Q: What is the target, and where does the binder sit?

A: It is a bacterial N-acetyltransferase of the RimJ/RimL family. The site is a mostly helical surface with neighboring loops, and a 77-residue minibinder lays its beta strands across it. All structures and outcomes here come from a prediction model, so real binding may differ.

Q: Here is the target: MFLTTERLTVRRFRADDAAVFAAYRSLPEVARYQSWDAPYPLDQAIEAVRDFAAGDPDAPGWFQYAIDRDGELIGDIGVNLYDNLRQAELGFTLDPRYQGQGYATEAVGALIDHLFRQRDLHRISAECDARNGPSARLLERLGFRREGRRVENSWFKGEWADDLLFGLLAKDRIS

And here is the starting binder: MIKEIIKELKEKYPEITVRRLDYPNGSIFLIFKLPEPSEDFPNAYLLRSKDGVTLNYEENGEYKEYEGPLDDDYLDV

Predicted complex (target, then binder):
Amino acid sequence: MFLTTERLTVRRFRADDAAVFAAYRSLPEVARYQSWDAPYPLDQAIEAVRDFAAGDPDAPGWFQYAIDRDGELIGDIGVNLYDNLRQAELGFTLDPRYQGQGYATEAVGALIDHLFRQRDLHRISAECDARNGPSARLLERLGFRREGRRVENSWFKGEWADDLLFGLLAKDRIS
Amino acid sequence: MIKEIIKELKEKYPEITVRRLDYPNGSIFLIFKLPEPSEDFPNAYLLRSKDGVTLNYEENGEYKEYEGPLDDDYLDV
Repeated sequence: MFLTTERLTVRRFRADDAAVFAAYRSLPEVARYQSWDAPYPLDQAIEAVRDFAAGDPDAPGWFQYAIDRDGELIGDIGVNLYDNLRQAELGFTLDPRYQGQGYATEAVGALIDHLFRQRDLHRISAECDARNGPSARLLERLGFRREGRRVENSWFKGEWADDLLFGLLAKDRIS
Repeated sequence: MIKEIIKELKEKYPEITVRRLDYPNGSIFLIFKLPEPSEDFPNAYLLRSKDGVTLNYEENGEYKEYEGPLDDDYLDV
């Protein structure tokens, strides 16, 4: 399950990741367009990391991958494998201190290639808040097509928000 | 109280290392780690934000959280 890139390892979470995981999830700018609220309590992080570490990346449902640089957690990638085992949805978070250096592109790109080549996925999808320009640009850089915008489709953190919809086919990434 | 707790933790775990993370929004995290992974003390951090300072850690399977006022002395670890 470990993937190695030029600078990074994509690995399973481990118990001592919880403090760093809680730290970057506690930043308001990191949580803004994500499913959790800042600050992110340490006891919640301990439980989450334990569950992530025990998960099965080959089973349907969410599995959380850790992005590691030189033995340190710097972010994570969530993959929701669909029941047909041919489609998945992904999301990602990078510690803001490591932004702007191509790390997210490197890690997410490597995992996408693994999912297509080794897991035989047909399609990977992603969604982000329309106001989340950095995530939208990253998805486009990875080759995702913008497939739509759902106007005021989400009641999210006290307001109506638009969703941007993205898709990527195996034939467009690895052919 | 947070300074006293940090002092006690450093006495109990003298090999603690501290890593400072400075974020653009002004938040500062101090990550406390032992050189070798430990089941007894695997996770600890101090957060300084505009709202105050918190110290959070796991020890022997128990979560502990302490709050304090803004005080830059904690950052001298």

How do they meet?

A: The binder's Y23 lies against the target's L27, D95, P96 and R97, while its F29 and Y45 cover an alanine-rich helix. Its N56, E58 and Y63 meet the target's L42, D43 and I46. Each round mutates the best binder so far, called the parent.

Q: True or false: F29→M + N43→P would favor binding.

A: False; predicted binding falls sharply, and no reliable pose emerges. The binder's F29 rested on target A23, and its N43 hydrogen-bonded to the target backbone at A15 and A19. Proline cannot donate those bonds and methionine lacks the flat ring, so either mutation could be responsible.

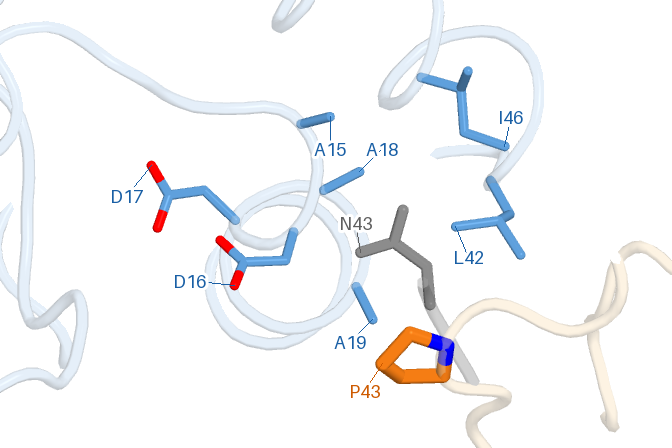
N43→P near target A15, A18 and A19, with the old side chain gray, the new one orange and target residues blue. Only one of the repeated predictions is pictured each time, with dashes for its possible hydrogen bonds; the text counts only contacts that most of the models share.

Q: Say whether F29→V + N56→A raises binding.

A: It doesn't; predicted binding is flat. Valine only grazes target A23, while alanine still touches target L42. The binder's N25 also loses its hydrogen bond to target E29, yet the model tolerates this smaller pair.

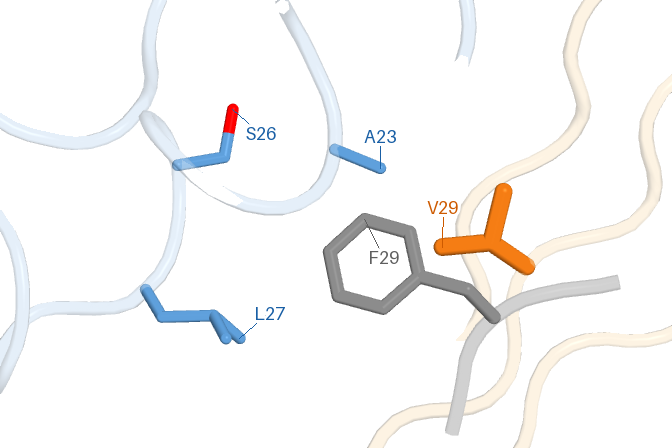
F29→V beside target A23, S26 and L27.

Q: With N56→Q + E67→Y, does the binder hold on any differently?

A: Not really; the predicted hold is about the same. The longer glutamine keeps the contact with target L42 and adds a hydrogen bond to its backbone, without an evident gain. Binder position 67 makes no lasting contact either way.

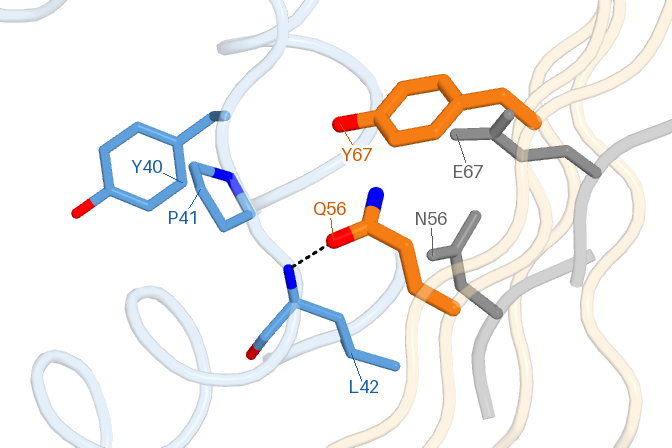
N56→Q + E67→Y, with target Y40, P41 and L42.

Q: Could L47→Y + N56→Q weaken the interaction?

A: Unlikely; it is predicted to strengthen it, and this becomes the parent. Binder L47 had no lasting contact, whereas tyrosine just reaches target S26 and P39. Q56 again bonds to the backbone of target L42. The previous round hints that the tyrosine's extra reach matters, but neither mutation is tested alone.

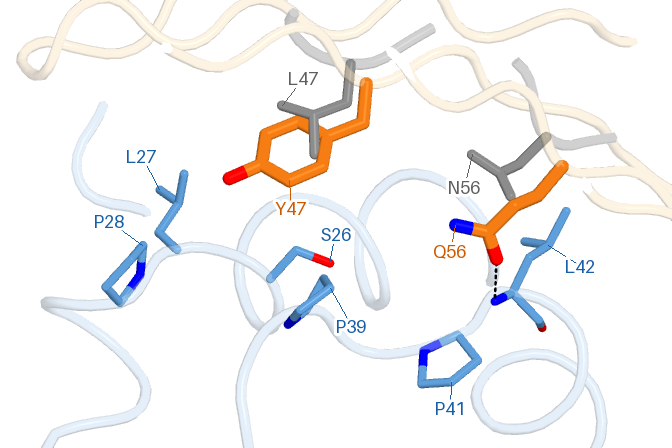
L47→Y + N56→Q, with target S26, P39 and L42.

Q: True or false: relative to this new parent, Y23→W + F29→L would favor binding.

A: False; the model expects much weaker binding and finds no dependable pose. Binder Y23 fitted against the target loops and hydrogen-bonded to D95, while F29 covered target A23 and S26. Tryptophan is bulkier and lacks the hydroxyl, and leucine removes a ring, but their effects cannot be separated.

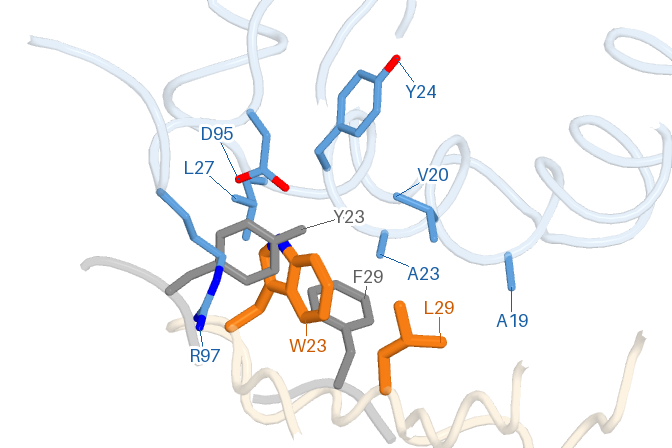
Y23→W + F29→L, with target A23, L27, D95 and R97.

Q: Say whether F29→G alone raises binding.

A: It doesn't; predicted binding drops steeply, again without a trustworthy pose. Glycine leaves nothing to cover target A23 and S26, and it tends to destabilize strands. Since valine was tolerated earlier, the need may be for some side chain of suitable shape, not necessarily a ring.

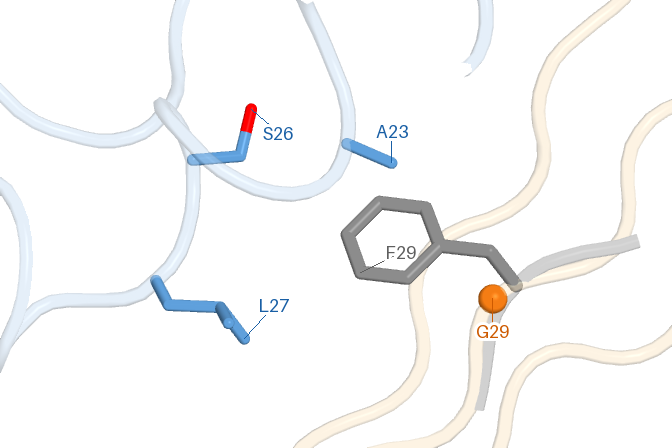
F29→G beside target A23, S26 and L27.

Q: If we swap in Y45→M, does the hold change?

A: Yes, it is predicted to hold far better, and the mutation is carried forward. The tyrosine touched target A19, A22 and L42 and hydrogen-bonded to the backbone of target Y40. Methionine gives up that bond but keeps the packing, and binder N43 now also rests on target A19. A slimmer nonpolar side chain probably fits this hydrophobic patch more comfortably.

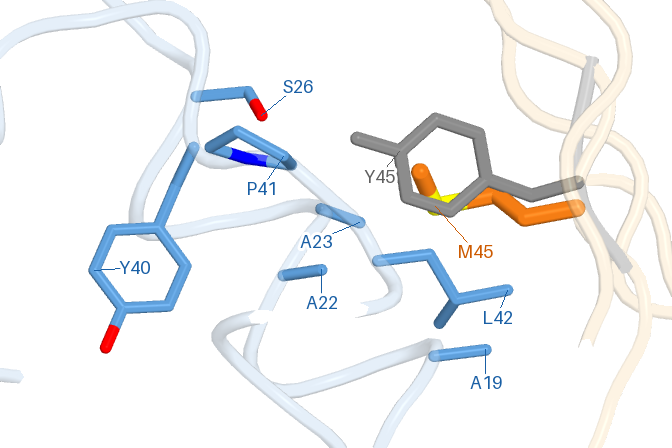
Y45→M among target A19, A22, Y40 and L42.

Q: Could L21→E + E39→R weaken the interaction?

A: Yes, heavily, according to the prediction. Replacing binder L21 with glutamate adds a salt bridge to target R97, but puts a negative charge near target D95. At binder position 39, arginine forfeits a salt bridge with target R50. Repulsion and lost pairing may both outweigh the new bridge.

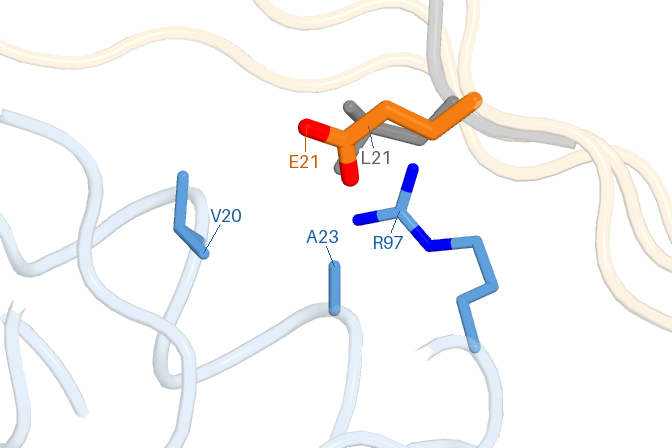
L21→E near target V20, A23 and R97.

Q: True or false: F29→Y + K33→I would favor binding.

A: False; predicted binding is essentially unaffected, so the parent stays. Tyrosine keeps the contact with target A23, though not those with S26 and L27. Isoleucine removes binder K33's salt bridge to target D16, which suggests that bridge is dispensable.

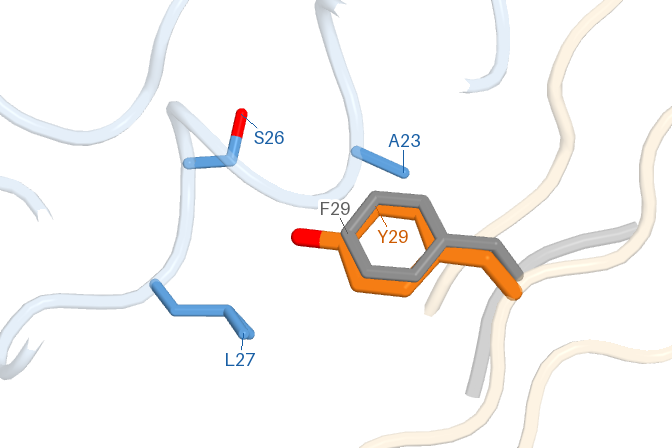
F29→Y beside target A23, S26 and L27.

Q: Say whether L21→W raises binding.

A: It doesn't; it lowers predicted binding. Tryptophan leans on target R97 as leucine did, but binder N25 loses its packing against target E29, and binder Y47 slips off target P39. The bulky ring may be nudging the rest of the interface out of place.

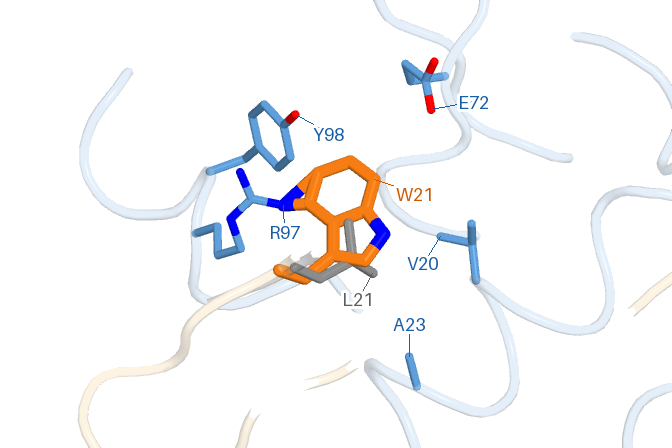
L21→W near target E72, R97 and Y98.

Q: With Y63→R, does the binder grip any differently?

A: Not really; the model expects much the same. Arginine keeps the tyrosine's contact with target D43 and adds a salt bridge to it. Meanwhile, binder K33 and E58 lose their bridges to target D16 and R50, so the changes may offset each other.

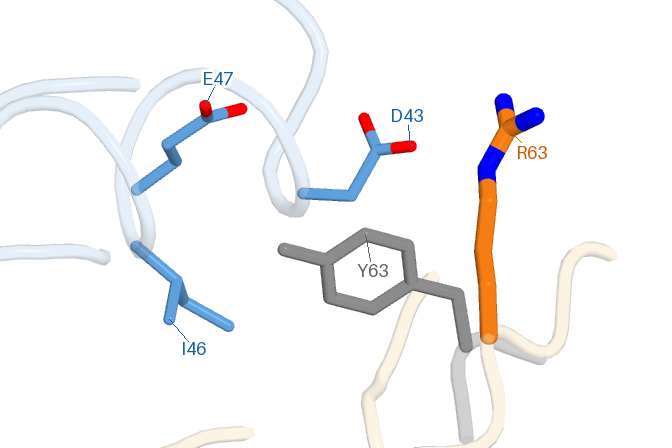
Y63→R near target D43, I46 and E47.

Q: Could E58→D weaken the interaction?

A: Yes, it likely weakens it greatly. Binder E58 lay along target I46 and paired with target R50. Aspartate, one carbon shorter, does neither and only brushes target L42, and the whole pose shifts. The R50 bridge vanished in the previous round without evident cost, so the reach to I46 may matter more than the charge pair.

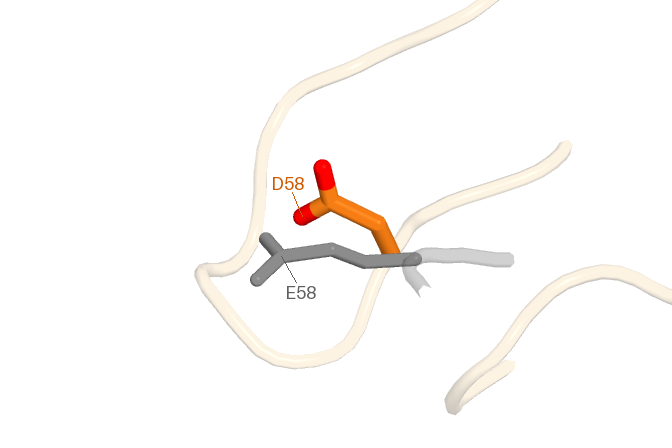
E58→D, with the old binder laid onto the new pose and no target residue near enough to draw.

Q: True or false: Y23→A would favor binding.

A: False; it is predicted to disfavor binding strongly. The tyrosine touched target Y24, L27, D95, P96 and R97 and hydrogen-bonded to D95. Alanine retains only L27, and nearby binder N25 lets go of target E29. The ring and its hydroxyl appear to anchor this end of the interface.

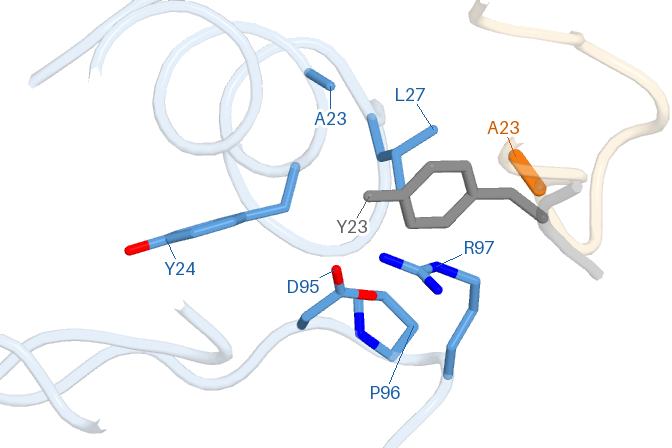
Y23→A among target Y24, L27, D95, P96 and R97.

Q: Say whether K33→D + Q56→T raises binding.

A: It doesn't; predicted binding is lower. Aspartate ends the salt bridge with target D16, and threonine still touches target L42 but no longer bonds to its backbone. Earlier designs did without either interaction at no clear cost, so these losses alone don't settle the cause.

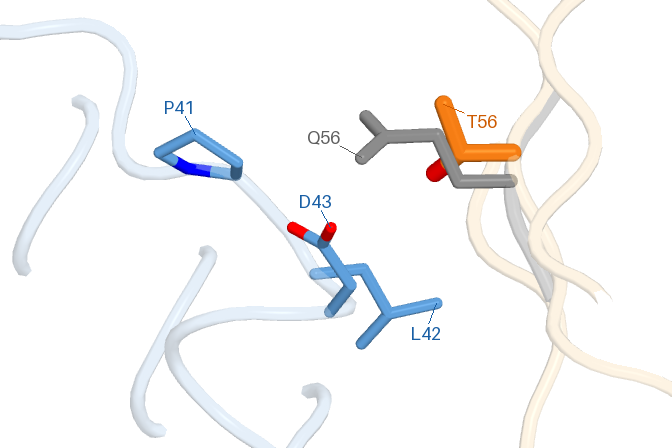
Q56→T beside target P41, L42 and D43.

Q: If we swap in N25→W, does the hold change?

A: Yes, the model expects it to lose much of its hold and gives no convincing pose. Binder N25 sits in a loop, touching and hydrogen-bonding to target E29. That bond was lost harmlessly in round two, so tryptophan's bulk, or its effect on the loop's shape, is the likelier problem.

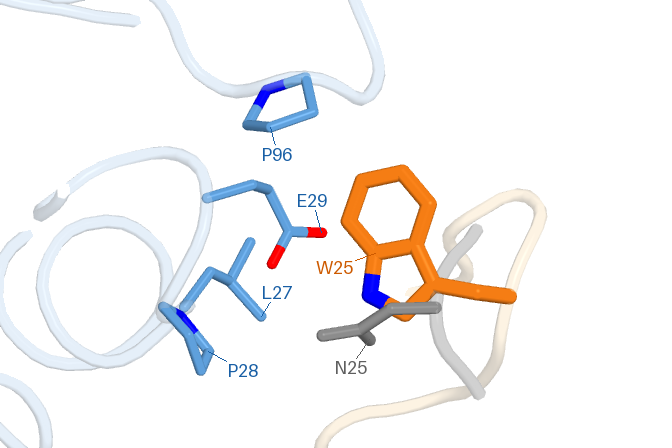
N25→W near target L27, P28, E29 and P96.

Q: Could F29→I + E67→Y weaken the interaction?

A: Yes, a large weakening is predicted. Isoleucine keeps target A23 but gives up S26 and L27, and binder M45 comes off target L42. Binder position 67 still has no lasting contact. Valine at 29 and tyrosine at 67 were each tolerated in other combinations, so the contacts don't fully explain a drop this large.

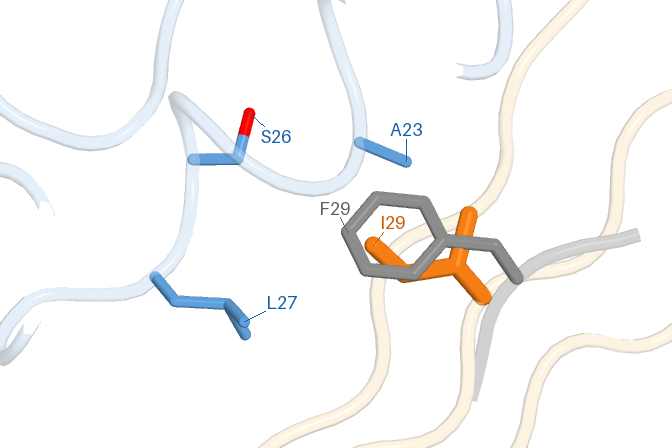
F29→I beside target A23, S26 and L27.

Q: True or false: P42→R would favor binding.

A: False; predicted binding stays about level. The binder's proline touched target I46, whereas arginine finds no steady partner. Binder N43 also loses target A19, and binder E58 its bridge to target R50, suggesting that these contacts are secondary.

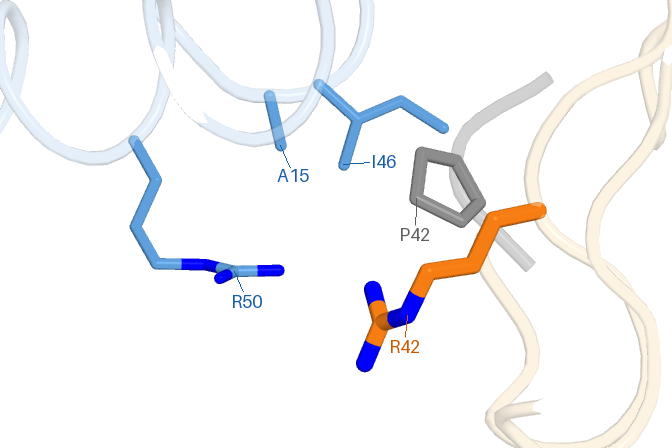
P42→R near target A15, I46 and R50.

Q: Say whether R19→D + M45→L raises binding.

A: It does in the prediction, and both mutations are kept. Aspartate abandons binder R19's salt bridge with target E72. Leucine stays on target L42 but leaves A19 and A22, while binder P24 gains contact with target P96. The binder may settle slightly differently, but the contacts don't clearly explain the gain, and neither mutation can take sole credit.

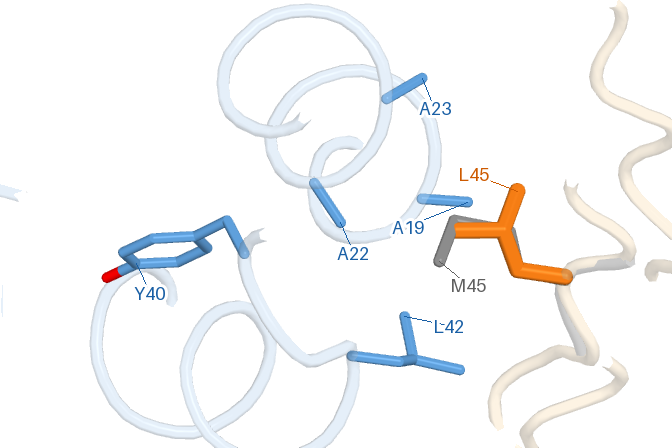
M45→L among target A19, A22 and L42.

Q: Which design comes out best overall?

A: That one, which differs from the start by R19→D + Y45→L + L47→Y + N56→Q. It is predicted to bind far better than the starting design, and the model is confident in its interface.

Its sequence is: MIKEIIKELKEKYPEITVDRLDYPNGSIFLIFKLPEPSEDFPNALLYRSKDGVTLQYEENGEYKEYEGPLDDDYLDV

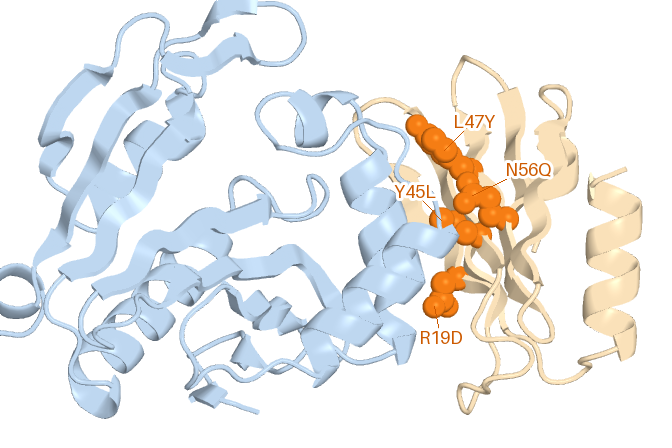
The final complex, with the target pale blue, the binder pale orange and side chains that differ from the start as orange spheres.

Q: So what does this target want from a binder?

A: The predictions favor tyrosine at binder position 23, filling the space by target L27, P96 and R97 and bonding to D95, flanked by the modestly sized L21 and N25. Position 29 needs to cover target A23; phenylalanine is the most dependable choice, with tyrosine and valine tolerated in particular pairs.

Against target L42, they favor a nonpolar methionine or leucine at binder position 45, with Y47 and Q56 supported as a pair. Position 58 does better with glutamate, long enough to reach target I46, while position 63 accepts tyrosine or arginine beside target D43.

They disfavor tryptophan at binder positions 21 and 25, alanine at 23, glycine at 29 and aspartate at 58. Adding a salt bridge brings no predicted gain in these rounds, and the best design does without several, so the model appears to favor close fit over extra charge pairs.